# Reading an antibody interface with a WYL domain-containing protein

The starting design is an antibody Fv set against a WYL domain-containing protein from Secundilactobacillus. All structures and outcomes here are computed, and none has been measured in an experiment.

Target: MLPGGKKINYKFRYWAYPQTALDKLPNSRVTHTYPDGSVDIEGADLGAQGALLWVLSQGKNLKVIRPQSLVDLVKANLKATLAFYEDDAE

Starting design: VH: QVQLQQPGAELVKPGASVKLSCKASGYTFTIYLMNWVKQRPGQGLEWIGNILSLNGVTNYNERFKSKATLTVDTSSSTAYMQLSSLTSDDSAVYYCARGKGSGVPFAYWGQGTLVTVSA VL: EIVMTQAAPSVPVTPGESVSISCRSSKSLLDERGNTLLYWFLQRPGQSPQLLIYRVSNRLSGVPDRFSGSGSGTAFTLRISRVEAEDVGVYYCLQLLDSPATFGAGTKLELK

In silico complex, binder last:
């Protein structure tokens, strides 16, 4: 059950410079601006696996708003990654 | 160095419109959101809205949505605010302001344009 | 809409004294990233506002270290130690958590 070549339509909230995300995400657009200087970025036909890798690289500068399938992949990856380091505390 | 140049004053009649400019220099215009702020004489500050210079996406304070229209011209690195159907309540200083990197909004301000609406 | 309250409209001060200016918000200003989106500005007579403090306690480059910010949740304080004549003006707090961005009504610092 590998989510390899599936394409997604997405919405992110992005706190870094909008051009950084637009340069990485082909055919993406800013669709909303916030008072804190962050934006919403939307697009279509993004490969889910490539999206996951880039989203994880952004850390707290990016929140996936949709799709839920990408949210779930991000959560699962972060939980598994965190577990590597929590063994040191036990 | 970052500069935001605004004309000093505009004298206009009730019912007319005025288009205020904010000419940016010293940075890459398209990267940043531009904010607009109103200050009536002797009074506090009100946020009107912001606009992304890259593509013109706006967020308005609902209070100003029917009064103000924000636009950008990337070729001249200029942000604009048009005020319509002017009344004496629109007499104020109008500022443009820009952030400094991520998380430091309103770091740079224009000198403000005094709009005076009089018969 | 988040209401920002600066209870004191003015504060008289003697040069060399320390003063505190208070600001309260109608809800917590903590964002999803763990930042508290509260900002302090000074507007000197006849000038544009200038940013002093961002995200509660961070001084903008060039702001003297006699300015400090503190607070959390809904209650915030700007402290000015050893007030100087150039510190005269109106101090505003601003929240950027929710649209519309909203300023407090301002607190005027006046020399005695």
């Amino acid at each position: 059950m590998l989510p390899g070549g599936k394409k997604i339509n997405y919405k992110f909230r992005y706190w870094a410079y909008p051009q950084t995300a637009l340069d990485k995400l082909p055919n993406s657009r800013v669709t909303h601006t916030y008072p804190d200087g962050s934006v919403d970025i939307e697009g279509a036909d993004l490969g889910a696996q490539g999206a996951l890798l880039w989203v994880l690289s952004q850390g707290k500068n990016l929140k996936v708003i949709r799709p839920q399938s990408l949210v779930d992949l991000v959560k699962a990856n972060l939980k598994a990654t965190l577990a590597f380091y929590e063994d040191d505390a036990e | 160095q970052v500069q935001l140049q605004q004309p000093g004053a505009e004298l206009v009649k009730p019912g007319a419109s005025v288009k205020l400019s904010c000419k940016a220099s010293g940075y890459t215009f398209t990267i940043y959101l531009m904010n607009w702020v109103k200050q009536r004489p002797g009074q506090g500050l009100e946020w009107i809205g912001n606009i992304l210079s890259l593509n013109g996406v706006t967020n308005y304070n609902e209070r100003f949505k029917s009064k103000a229209t924000l636009t950008v011209d990337t070729s001249s690195s200029t942000a604009y605010m048009q005020l319509s159907s002017l009344t004496s309540d629109d007499s104020a200083v109008y500022y443009c302001a820009r952030g400094k990197g991520s998380g430091v909004p309103f770091a740079y301000w224009g000198q403000g344009t005094l709009v005076t609406v009089s018969a | 809409e988040i209401v920002m309250t600066q209870a004191a409209p003015s504060v008289p001060v003697t040069p060399g004294e320390s003063v505190s200016i208070s600001c309260r918000s109608s809800k917590s200003l903590l964002d999803e990233r763990g930042n508290t989106l509260l900002y302090w500005f000074l507007q000197r007579p006849g000038q544009s506002p200038q940013l002093l403090i961002y995200r509660v306690s961070n001084r903008l480059s060039g702001v003297p270290d006699r300015f400090s910010g503190s607070g959390s949740g809904t209650a915030f304080t700007l402290r000015i130690s050893r007030v100087e004549a150039e510190d005269v003006g109106v101090y505003y707090c601003l929240q950027l958590l929710d649209s519309p961005a909203t300023f407090g009504a301002g607190t005027k610092l006046e020399l005695k």

Numbering is sequential along each chain. The heavy chain lies against the target's Tyr17 and the strand from Val30 to Tyr34. The light chain covers the target's Pro35–Asp36 loop and reaches Trp15, Lys60 and Lys63. Each variant is compared with the template, the best design so far.

## Variant 1

What follows from light-chain Leu37 to Tyr and Leu96 to Phe?

Prediction: The variant is predicted to bind far worse. Both leucines rest against the target's Pro35–Asp36 loop, and with the aromatics no reliable binding arrangement emerges. The rings may be too bulky here.

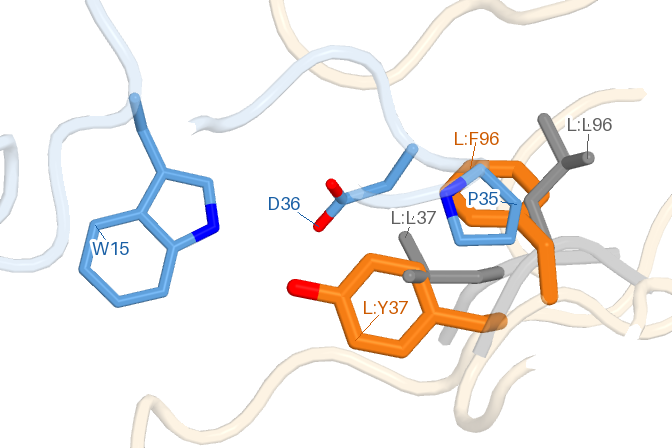
Light-chain Leu37 to Tyr and Leu96 to Phe near target Trp15, Pro35 and Asp36, with old side chains gray, new ones orange and target residues blue. Throughout, dashed lines are the polar contacts of just the one model drawn; some don't hold up in repeat predictions, and the text doesn't count them.

## Variant 2

How does heavy-chain Leu54 to Gly fare with light-chain Asp98 to Ser and Ser99 to Gly?

Prediction: These replacements are expected to reduce affinity. Gly99 only grazes target Pro35, where serine nestles, and Gly54 gives up faint contact with target Gln19 and Leu22. Heavy-chain Ser102 also loses its hydrogen bond to the target's Trp15 backbone.

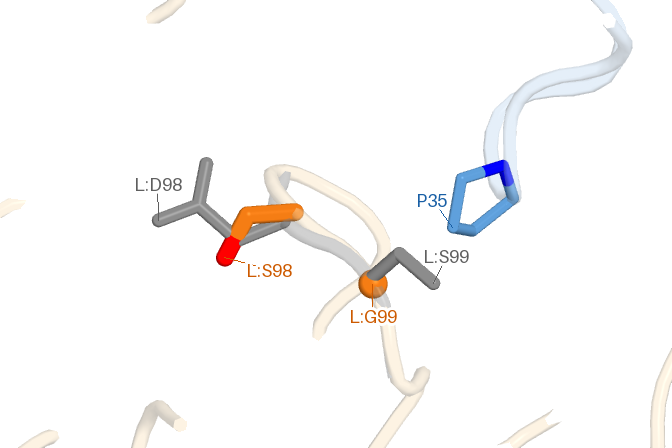
Light-chain Asp98 to Ser and Ser99 to Gly beside target Pro35.

## Variant 3

What about heavy-chain Leu52 to Phe and Gly101 to Glu, with light-chain Asp98 to Gly?

Prediction: The variant is predicted to bind better and becomes the template. In CDR-H2, Leu52 meets only target Val30, while phenylalanine also reaches Pro18 and Leu22. Covering this hydrophobic patch plausibly helps, since the other replaced positions remain peripheral, but no replacement is tested alone.

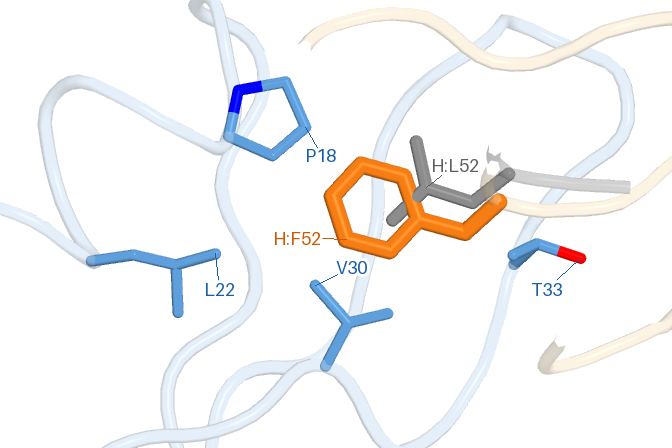
Heavy-chain Leu52 to Phe among target Pro18, Leu22, Val30 and Thr33.

## Variant 4

What do heavy-chain Ile31 to Gly and Leu33 to Ile do in CDR-H1?

Prediction: The pair is computed to be favorable and is carried forward. Ile33 keeps leucine's contacts with target Thr33 and Gly37. Position 31, by now against target Gln19, merely brushes Tyr17 and Pro18 as glycine. The contacts do not explain the gain.

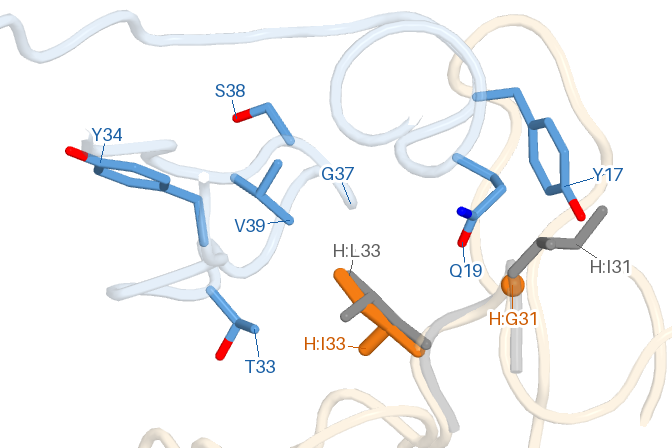
Heavy-chain Ile31 to Gly and Leu33 to Ile near target Tyr17, Gln19, Thr33 and Gly37.

## Variant 5

What happens with heavy-chain Phe52 to Leu and Pro105 to Asp?

Prediction: The combination is predicted to impair binding. Leu52 retains target Val30 but lets go of Pro18 and Leu22. Asp105 sits against target Asp36, which proline hardly reaches. Lost hydrophobic contact and charge repulsion could each contribute.

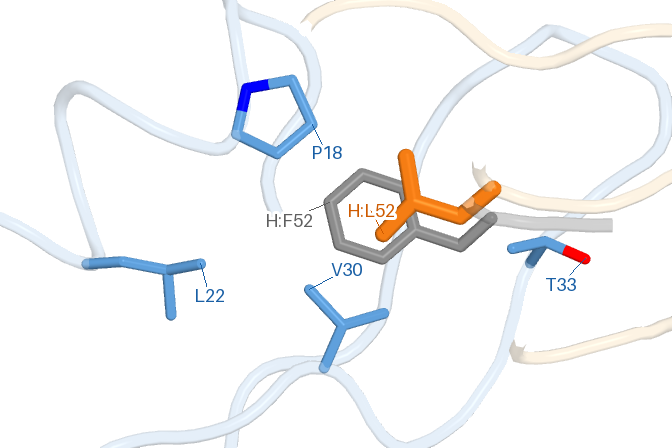
Heavy-chain Phe52 to Leu near target Pro18, Leu22 and Val30.

## Variant 6

What is the effect of heavy-chain Leu54 to Arg with light-chain Arg33 to Gln?

Prediction: Together they are predicted to be neutral, so the template stays. Arg54 gains a hydrogen bond to target Gln19. Gln33 keeps contact with target Trp15 and the backbone hydrogen bonds with Lys60, but loses arginine's packing against Lys60 and its bond to Asn61. Gain and loss may cancel.

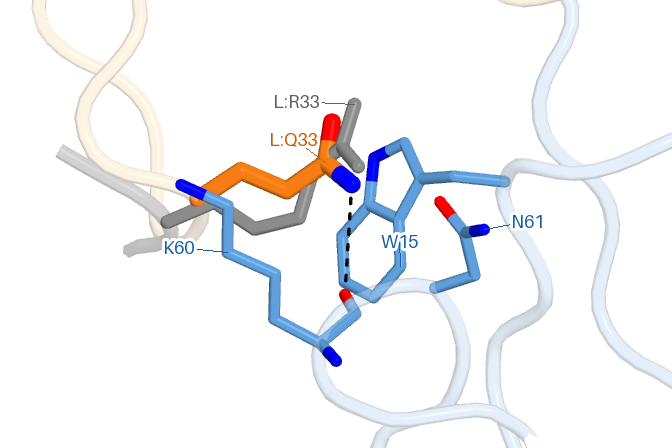
Light-chain Arg33 to Gln beside target Trp15, Lys60 and Asn61.

## Variant 7

How do heavy-chain Phe52 to Ile and Leu54 to Ile compare?

Prediction: Affinity is expected to stay about the same, and the template stands. Ile52 touches target Pro18, Val30 and Thr33, while Ile54 takes over Leu22. Two aliphatic side chains apparently share the ring's job.

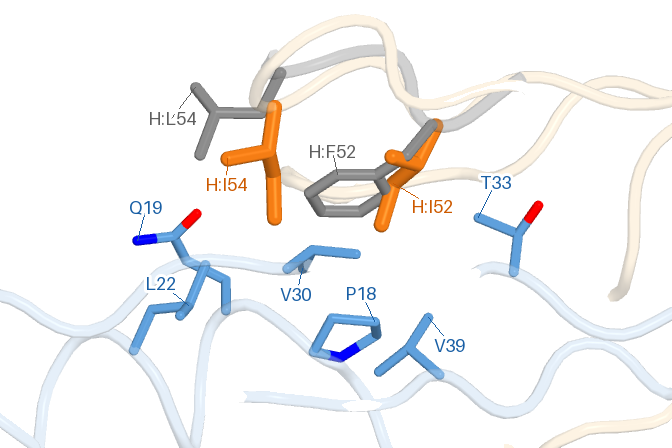
Heavy-chain Phe52 to Ile and Leu54 to Ile near target Pro18, Leu22, Val30 and Thr33.

## Variant 8

What comes of heavy-chain Ile33 to Tyr and Asn59 to Phe?

Prediction: This pair is predicted to be strongly deleterious. Tyr33 hydrogen-bonds to the target's Gly37 backbone but leaves its Thr33. Phe59 leans on target His32 and cannot make asparagine's bond to the Thr33 backbone. Heavy-chain Asn50 also loses its bond to the target's Tyr34 backbone, suggesting that the rings disrupt polar pairing along the strand.

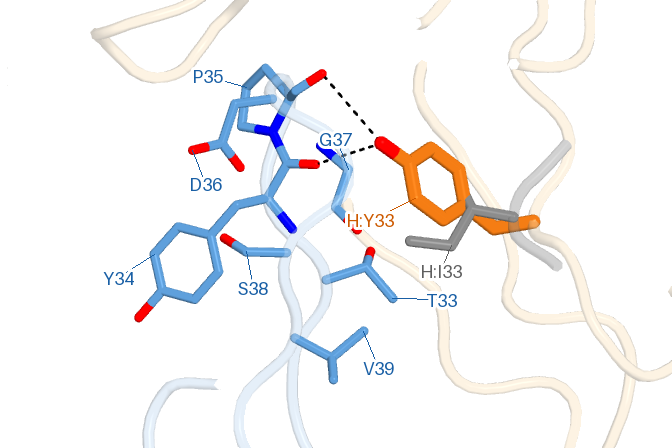
Heavy-chain Ile33 to Tyr beside target Thr33, Tyr34 and Gly37.

## Variant 9

What does heavy-chain Ser102 to Pro do alone?

Prediction: It is expected to enhance affinity and joins the template. This CDR-H3 serine no longer has a lasting target contact, whereas proline settles against target Ala16 and Tyr17. Its compact ring probably adds nonpolar contact and may stiffen the loop.

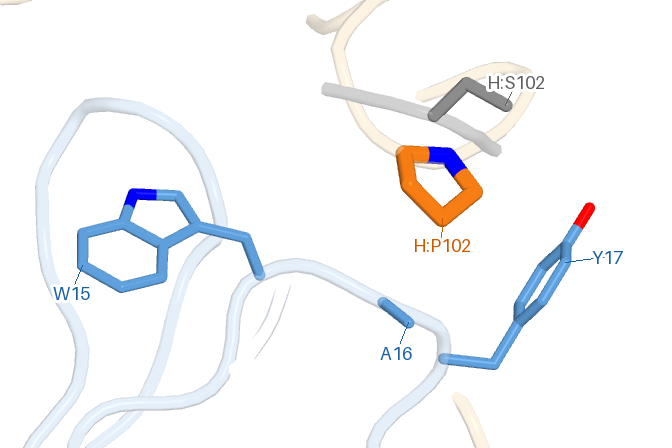
Heavy-chain Ser102 to Pro beside target Trp15, Ala16 and Tyr17.

## Variant 10

And light-chain Glu32 to Phe?

Prediction: Little change in binding is computed, and glutamate stays. Phenylalanine still lies against target Lys63 but forfeits the salt bridge to it and the contact with Trp15. That charge pair seems dispensable.

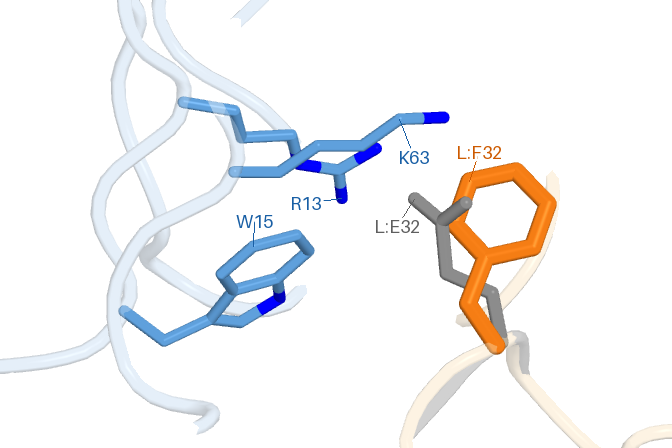
Light-chain Glu32 to Phe near target Arg13, Trp15 and Lys63.

## Variant 11

What results from heavy-chain Gly31 to Lys, Ser53 to Pro and Lys100 to Gly?

Prediction: The set is predicted to be neutral and is not kept. Lys31 reaches target Gln19, position 53 stays off the target, and position 100 still skims its Tyr17. These edge positions appear tolerant.

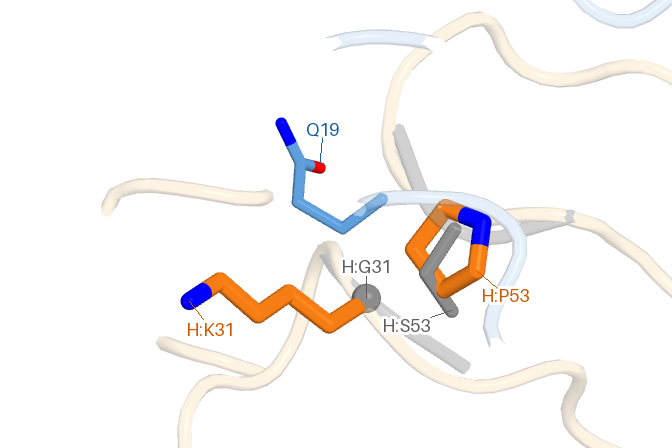
Heavy-chain Gly31 to Lys and Ser53 to Pro, with target Gln19.

## Variant 12

How does heavy-chain Phe52 to His fare with light-chain Ser99 to Asn?

Prediction: The variant is predicted to bind worse. Asn99 preserves contact with target Pro35, but His52 loses target Pro18 and Leu22, keeping only Val30. The smaller, more polar ring is the likelier cause.

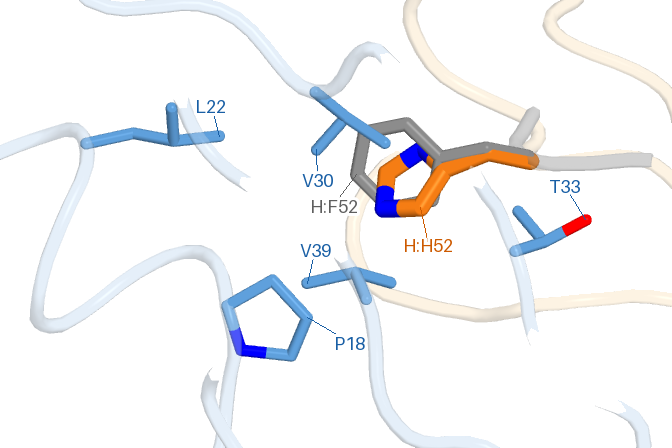
Heavy-chain Phe52 to His near target Pro18, Leu22 and Val30.

## Variant 13

What about heavy-chain Asn55 to Asp with light-chain Leu96 to Met and Gly98 to Ile?

Prediction: The combination is computed to be unfavorable. The light-chain contacts around target Pro35 hardly change. Asn55, however, hydrogen-bonds to the target's Val30 backbone in the template, and aspartate loses that bond, perhaps because it lacks the amide donor.

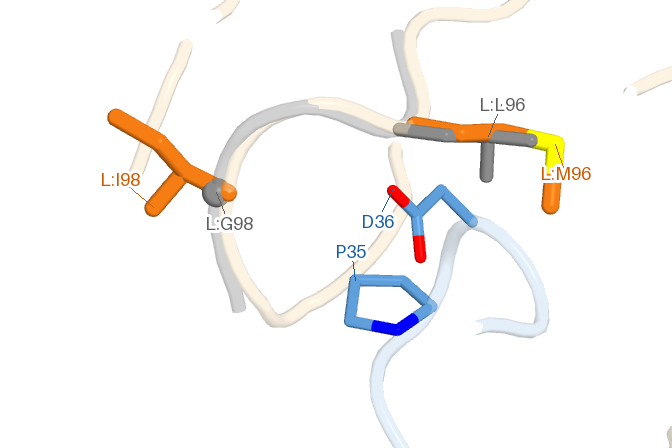
Light-chain Leu96 to Met and Gly98 to Ile beside target Pro35 and Asp36.

## Variant 14

What does heavy-chain Asn55 to Leu do by itself?

Prediction: Leucine is expected to reduce affinity. It rests against target Arg29 but cannot hydrogen-bond to the Val30 backbone. Together with the aspartate variant, this suggests that the bond matters.

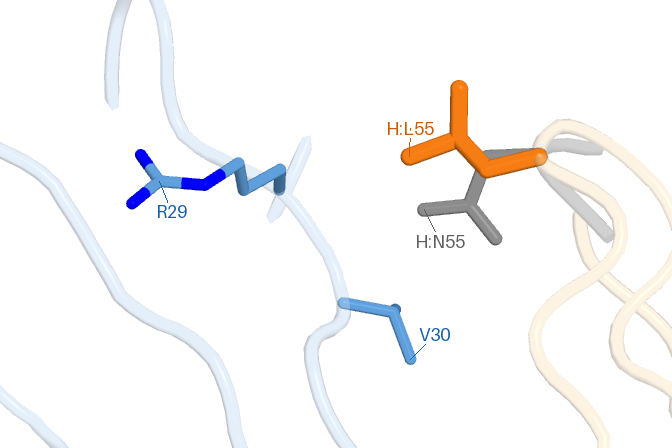
Heavy-chain Asn55 to Leu beside target Arg29 and Val30.

## Variant 15

What follows from heavy-chain Leu54 to Trp, Thr58 to Ser and Pro102 to Tyr?

Prediction: The variant is predicted to bind far worse. Trp54 and Ser58 remain marginal. Tyr102 keeps target Ala16 but trades Tyr17 for Trp15, Gly37 and Ser38, while light-chain Arg33 loses a backbone hydrogen bond with target Lys60. The large ring may unsettle the neighboring light-chain loop.

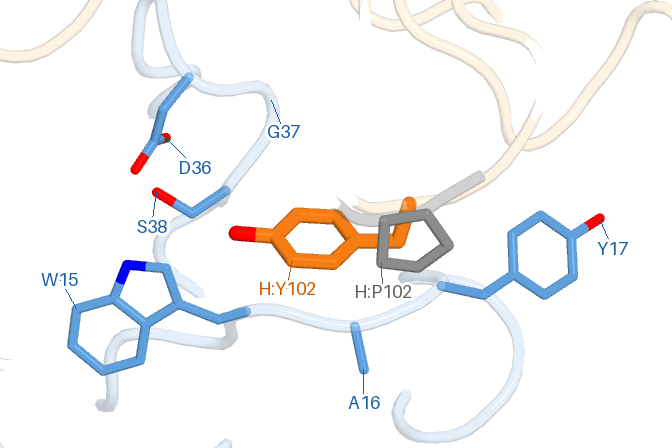
Heavy-chain Pro102 to Tyr among target Trp15, Ala16, Tyr17, Gly37 and Ser38.

## The final design

Variant 9 is the best overall, with a confidently modelled interface, and is predicted to bind far better than the start. It carries heavy-chain Gly31, Ile33, Phe52, Glu101 and Pro102, plus light-chain Gly98.

Final design: VH: QVQLQQPGAELVKPGASVKLSCKASGYTFTGYIMNWVKQRPGQGLEWIGNIFSLNGVTNYNERFKSKATLTVDTSSSTAYMQLSSLTSDDSAVYYCARGKEPGVPFAYWGQGTLVTVSA VL: EIVMTQAAPSVPVTPGESVSISCRSSKSLLDERGNTLLYWFLQRPGQSPQLLIYRVSNRLSGVPDRFSGSGSGTAFTLRISRVEAEDVGVYYCLQLLGSPATFGAGTKLELK

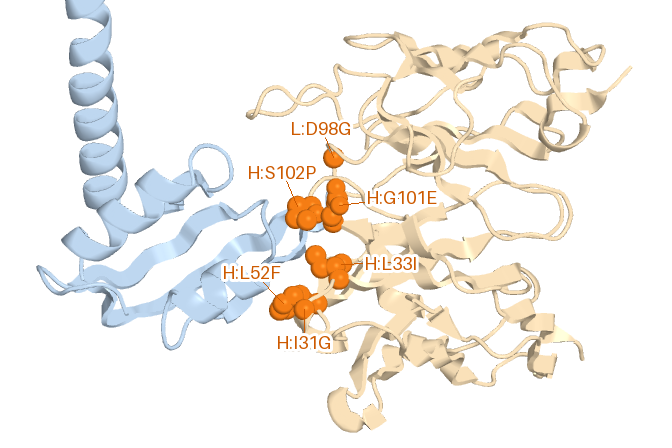
The final complex, with the target pale blue, the binder pale orange and side chains that differ from the start as orange spheres.

## What this target wants

The predictions favor hydrophobic cover for target Pro18, Leu22 and Val30, from heavy-chain Phe52 or paired isoleucines at 52 and 54. They also favor a compact proline at heavy-chain 102 against target Ala16 and Tyr17, and heavy-chain asparagines at 50, 55 and 59 to hydrogen-bond with the target strand's backbone.

Aliphatic side chains suit heavy-chain 33 and light-chain 37 and 96, around the target's Pro35–Gly37 loop. Aromatics at those positions, or at heavy-chain 59 and 102, look best avoided, as does an acid at heavy-chain 105 near target Asp36, although each appears only alongside other replacements.